Antibody variants against a Bacillales tRNA methyltransferase

A phenylalanine near the start of the target chain is the most distinctive feature of this site: it sits on a helix and meets side chains from both chains of the antibody. The target is a tRNA methyltransferase from Bacillales, possibly only one domain of it, and the binder is an antibody Fv. All structures, and all gains, losses and neutral results, are computational estimates, not measurements.

Target sequence: MKIFENIINHKINTITTDELLKYAKQFHIKITRQQAHDIANYLHGSNINIFDHSGRKTVIKEIAKIAGPETAKELNKLFVQFTK

Starting binder, heavy then light chain: VH: EVQLQESGPSLVKPSQTLSLTCSVTGDSKAPDSLSWIRKFPGNKLEYMGYIILFGLIGYHPSLKSRISITRDTSKNQHYLQLSSVTTEDTATYYCANDSLEYWGEGTLVTVSA VL: DIVLTQSPATLSVTPGDSVSLSCRASQSVSNELHWYQQKSHESPRLLIKYASTLASGIPSRFSGSGSGTDFTLSINSVETEDFGMYFCQQDYSLPMTFGGGTKLEIK

Binder residues carry the prefix H: or L: and are counted sequentially along each chain; target residues have no prefix. The phenylalanine is F4. In the starting model, H:Y50, H:I52, H:D98 and L:M96 touched it. Around it, I3, I7, I8, I12 and F82 made a largely greasy surface, edged by K11 and Y23. The CDR-H2 residues H:L53, H:F54 and H:L56 covered much of that surface, while L:D91 and L:L94 in CDR-L3 reached M1 and I3. Each variant below was built on the baseline, meaning the best design so far.

1. The first variant combined three CDR-H2 replacements, H:I52→R, H:L53→D and H:F54→S. It was predicted to impair binding severely, and the baseline stayed. The original side chains had lain against F4, I7, I8, I12, Y23 and F82; the new complex was too uncertain to read contacts from. Placing charged and polar groups against so greasy a surface probably hurt.

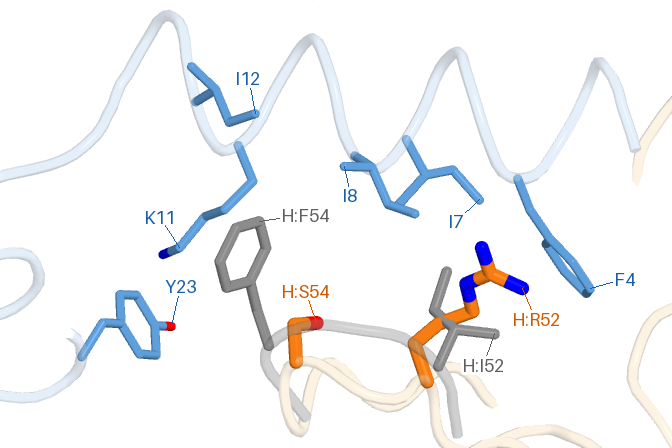
H:I52→R and H:F54→S laid onto the earlier design's pose, with old side chains gray, new ones orange and target residues, including F4, I8 and Y23, blue. Dashes in these pictures mark polar contacts in a single prediction; the text counts only contacts that most of the models share.

2. Next came H:F54→V in CDR-H2, L:Y50→L in CDR-L2 and L:L94→K in CDR-L3. Predicted binding was far weaker, so the baseline was kept. H:V54 still met Y23 and now F27, but lost I8 and I12, perhaps because valine is smaller than phenylalanine. L:K94 touched I3 and I7, while L:L50 found no lasting partner. The three effects cannot be separated.

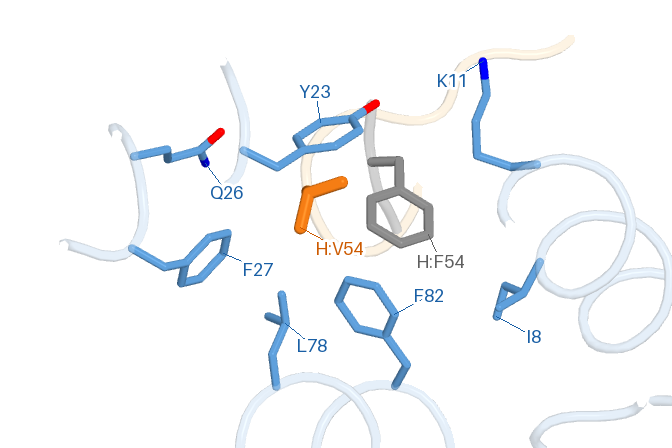
H:F54→V, with target residues including I8, Y23 and F27.

3. This variant joined H:Y50→I in CDR-H2, H:D98→V in CDR-H3 and L:D91→K in CDR-L3. Predicted binding was greatly reduced, and the baseline did not change. H:Y50 and H:D98 had both rested on F4, and L:D91 on M1; no dependable arrangement replaced them. Loss of the aromatic ring at H:50 may have contributed.

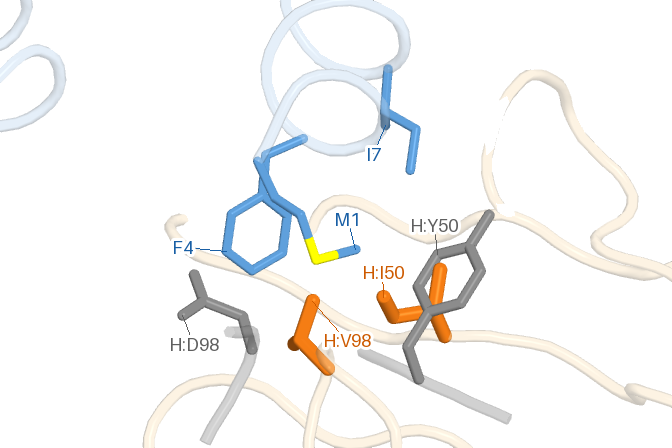
H:D98→V and H:Y50→I, with target residues M1, F4 and I7.

4. Two CDR-H2 replacements followed, H:Y50→G and H:L53→R. Together they were predicted to impair binding badly, and were dropped. Glycine has no side chain to offer F4, and arginine brought a positive charge to a position where leucine had nestled against I8 and F82. Either could account for the loss, as the new pose was unreliable.

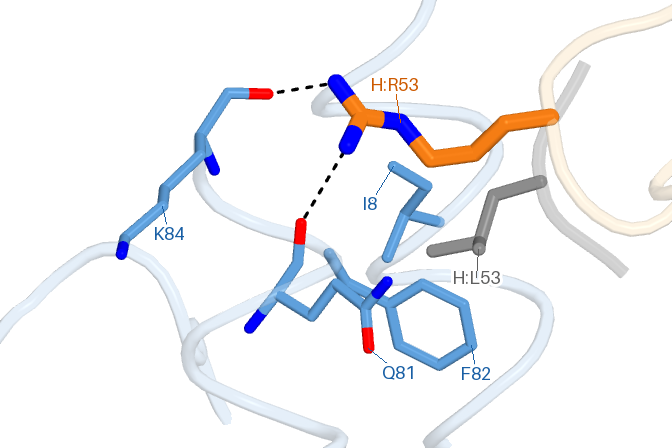
H:L53→R, with target residues including I8 and F82.

5. H:I52→L in CDR-H2 was tried with L:Y92→R and L:M96→F in CDR-L3. Predicted binding was essentially unchanged, and the baseline was retained. H:L52 kept F4, I7 and I8, as might be expected of a side chain equally greasy and similar in size. L:F96 held M1 and F4 and added I3, while residue L:92 only grazed I3 before and after.

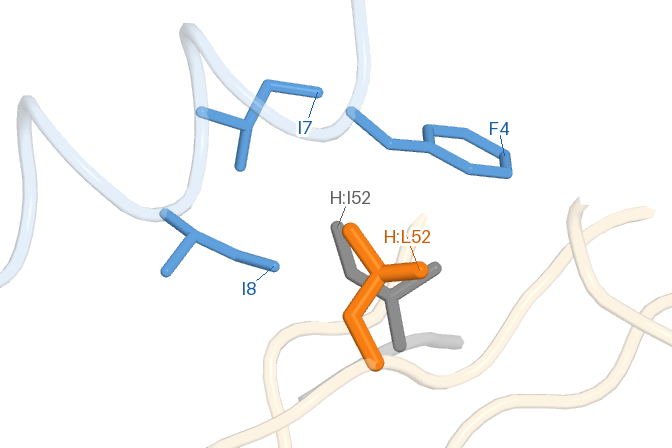
H:I52→L, with target residues F4, I7 and I8.

6. The next pair, both in CDR-H2, was H:Y50→F and H:L56→I. It made no real difference to predicted binding, so the baseline stood. H:F50 remained against F4, which suggests that the ring matters more there than tyrosine's hydroxyl. H:I56 kept K11 and exchanged I8 for I7.

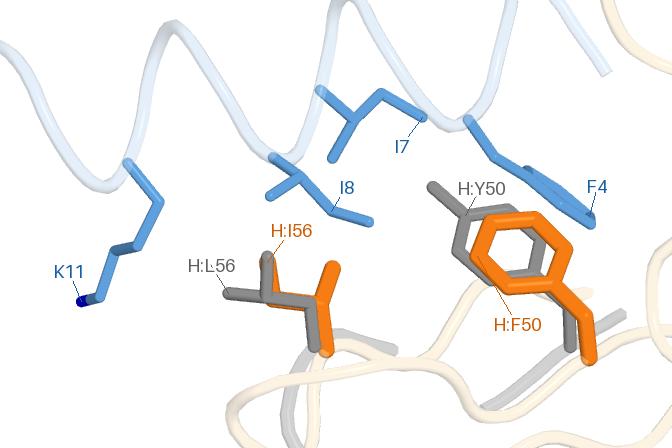
H:L56→I and H:Y50→F, with target residues F4, I7, I8 and K11.

7. H:I52→Y and H:L56→D also fell in CDR-H2. Predicted binding was much weaker, and neither replacement was carried forward. Isoleucine had fitted among F4, I7 and I8, and leucine had covered I8 and K11; the new contacts could not be placed with confidence. Tyrosine's extra bulk at H:52 may have been hard to accommodate, though the aspartate could equally be to blame.

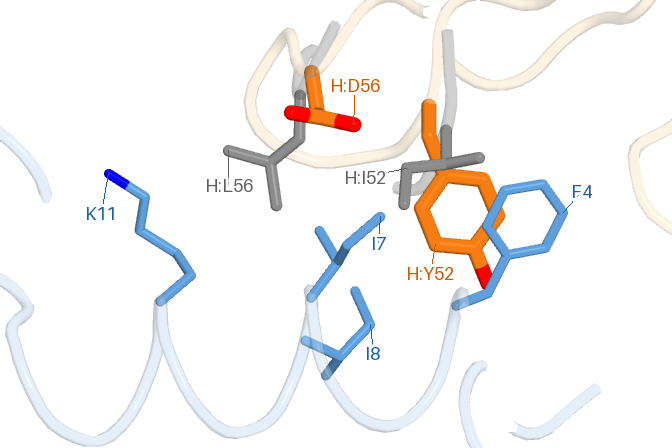
H:I52→Y and H:L56→D, with target residues F4, I7, I8 and K11.

8. One replacement in CDR-H1, H:K29→L, was paired with one in CDR-H2, H:L53→W. The variant was predicted to bind far less well, leaving the baseline in place. H:W53 kept F82 and gained F27 and L78 but gave up I8, while neighboring H:F54 lost I12 and picked up F27. The large tryptophan may have shifted the loop; H:L29 made no lasting contact.

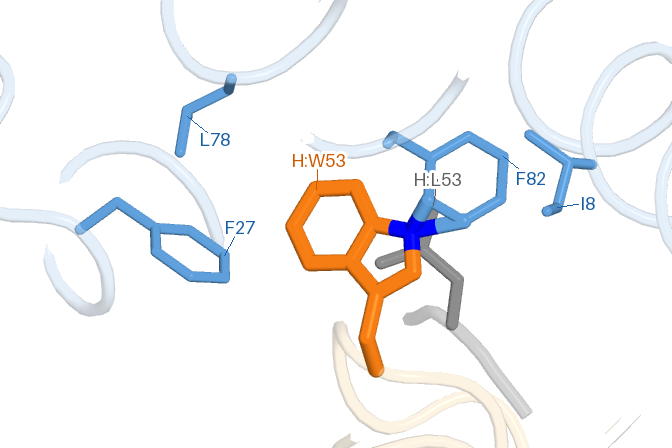
H:L53→W, with target residues I8, F27, L78 and F82.

9. Here H:I52→P in CDR-H2 was combined with L:D91→L in CDR-L3. Predicted binding dropped sharply, and the baseline was unaltered. The old residues had contacted F4, I7 and I8 from the heavy chain and M1 from the light; the new pose was not trustworthy. Proline's rigidity may have disturbed the loop, but the light-chain change cannot be excluded.

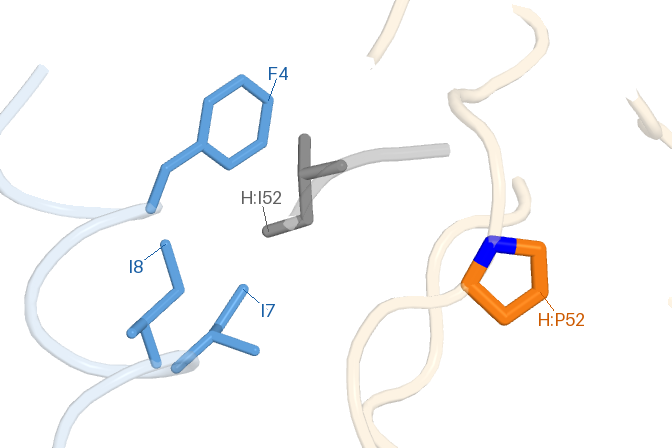
H:I52→P laid onto the earlier design's pose, with target residues F4, I7 and I8.

10. This variant carried H:Y50→A and H:L53→F in CDR-H2, plus H:D98→E in CDR-H3. It was predicted to impair binding strongly and was set aside. Alanine removed the ring that had faced F4, a plausible cause. Phenylalanine stayed greasy but was larger than leucine, and glutamate kept the negative charge on a longer chain; no reliable contacts showed how either behaved.

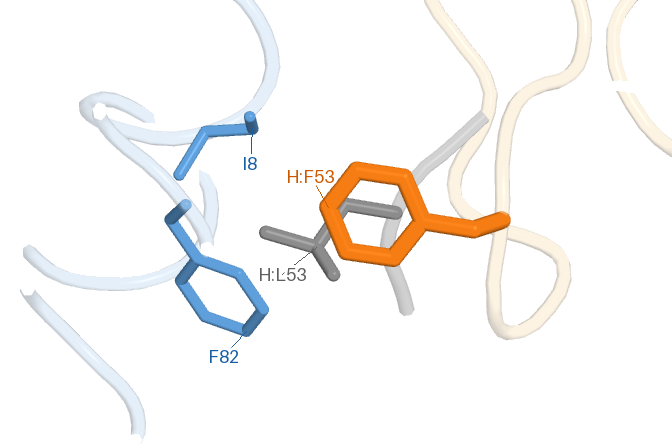
H:L53→F, with target residues I8 and F82.

11. Three CDR-H2 replacements came together again: H:I52→R, H:L53→I and H:F54→W. Predicted binding was heavily reduced, and the baseline remained. No firm pose emerged for any of them. Arginine's charge, facing F4, I7 and I8, is the simplest suspect, though the larger ring at H:54 and the reshaped side chain at H:53 were not tested alone.

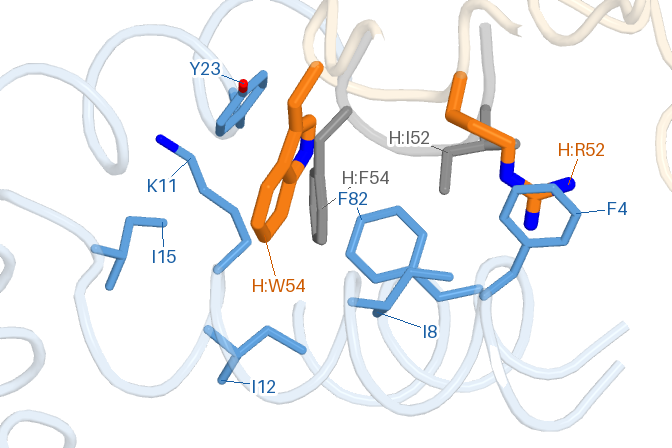
H:F54→W and H:I52→R, with target residues including F4, I8, I12 and Y23.

12. H:G55→D in CDR-H2 was joined by L:D91→S in CDR-L3. Predicted binding was improved, and this variant became the new baseline. The contacts do not explain why: H:D55 had no lasting target partner, just like the glycine, and L:S91 still rested on M1, as the aspartate had. The credit cannot be divided.

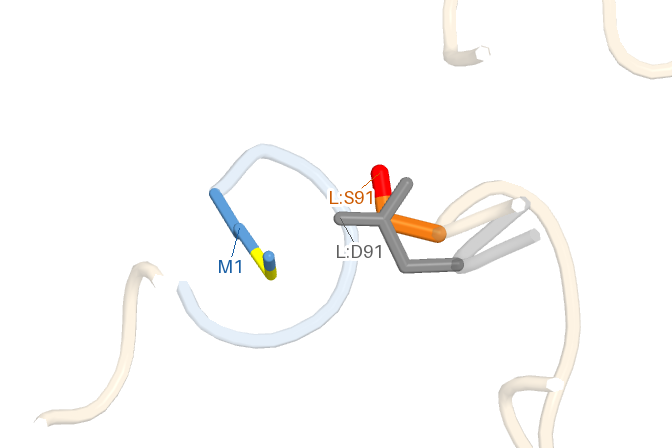
L:D91→S, with target residue M1.

13. On that baseline, H:A30→T in CDR-H1 was combined with H:I52→W and H:F54→I in CDR-H2. Predicted binding was far weaker, and the baseline held. H:F54 had been touching I8, K11, I12 and Y23, and H:I52 had kept F4, I7 and I8, but the new complex was poorly defined. Tryptophan is much larger than isoleucine and may not have fitted at H:52.

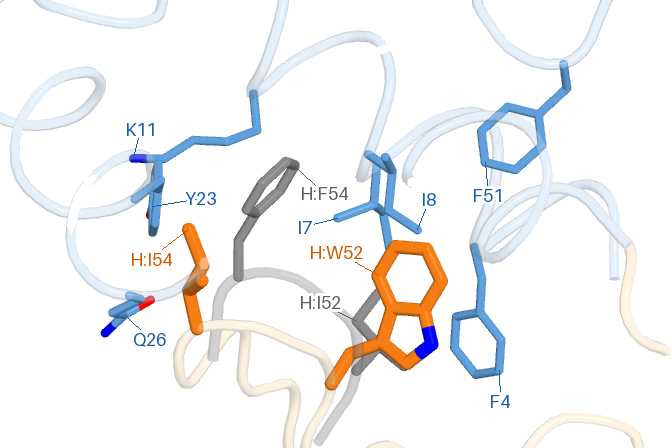
H:F54→I and H:I52→W laid onto the earlier design's pose, with target residues including F4, I7, I8 and Y23.

14. Two CDR-H1 replacements, H:K29→D and H:A30→H, were made with H:L56→Q in CDR-H2. Predicted binding was stronger, and the variant became the baseline. H:D29 now lay against K84, and the side chain of H:H30 hydrogen-bonded to the backbone of F82 while touching that residue. H:Q56 met I7 and K11. The unchanged H:D55 gained a salt bridge with K22 and a hydrogen bond to Y23. Better charge pairing with the target's lysines may have helped, but no single replacement can be credited.

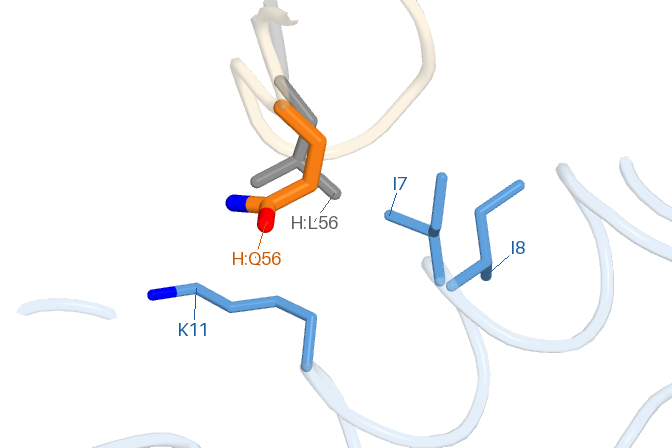
H:L56→Q, with target residues I7, I8 and K11.

15. The last variant put H:I52→L in CDR-H2 together with H:S99→E in CDR-H3. Predicted binding was reduced, so the baseline stayed. The side chain of H:E99 gained a hydrogen bond to the backbone of M1, and that of H:Q56 one to the backbone of I7. Yet H:L52 and H:L53 both lost I8, and that loss of greasy contact may have outweighed the gains.

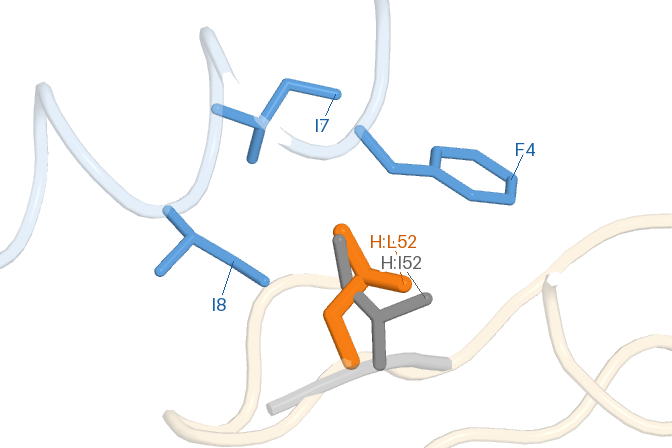
H:I52→L, with target residues F4, I7 and I8.

The best design overall was the fourteenth variant, predicted to bind far better than the starting antibody.

Final binder, heavy then light chain: VH: EVQLQESGPSLVKPSQTLSLTCSVTGDSDHPDSLSWIRKFPGNKLEYMGYIILFDQIGYHPSLKSRISITRDTSKNQHYLQLSSVTTEDTATYYCANDSLEYWGEGTLVTVSA VL: DIVLTQSPATLSVTPGDSVSLSCRASQSVSNELHWYQQKSHESPRLLIKYASTLASGIPSRFSGSGSGTDFTLSINSVETEDFGMYFCQQSYSLPMTFGGGTKLEIK

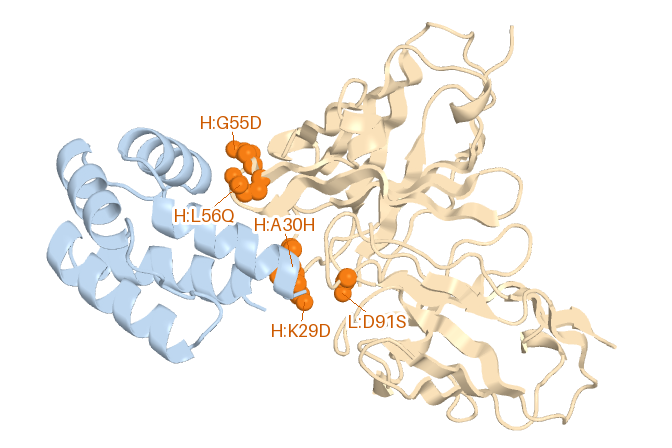
The whole final complex, target pale blue and binder pale orange, with side chains that differ from the start shown as orange spheres.

The predictions favor a greasy CDR-H2 core over F4, I7, I8 and F82. H:50 calls for an aromatic ring: phenylalanine was tolerated, whereas isoleucine, glycine and alanine appeared only in variants with large losses. H:52 suits isoleucine; leucine was neutral once and part of a weaker variant once, while arginine, tyrosine, proline and tryptophan all accompanied large losses. Leucine at H:53 and phenylalanine at H:54 were never replaced without a large predicted loss, even by other greasy residues, though always alongside other changes.

Around that core, polar groups have a place. H:56 accepted isoleucine and glutamine, but aspartate there came with a large loss. Acidic residues at H:29 and H:55 can sit near K84 and K22, and histidine at H:30 can reach F82. In CDR-L3, a small polar serine at L:91 was part of an improvement, whereas lysine and leucine there accompanied losses; L:96 tolerated methionine or phenylalanine. H:D98 is best kept, since valine and glutamate appeared only in much weaker variants. Above all, the predictions favor avoiding charge or excess bulk in the center of CDR-H2, and keeping charged residues for the lysine-lined edge.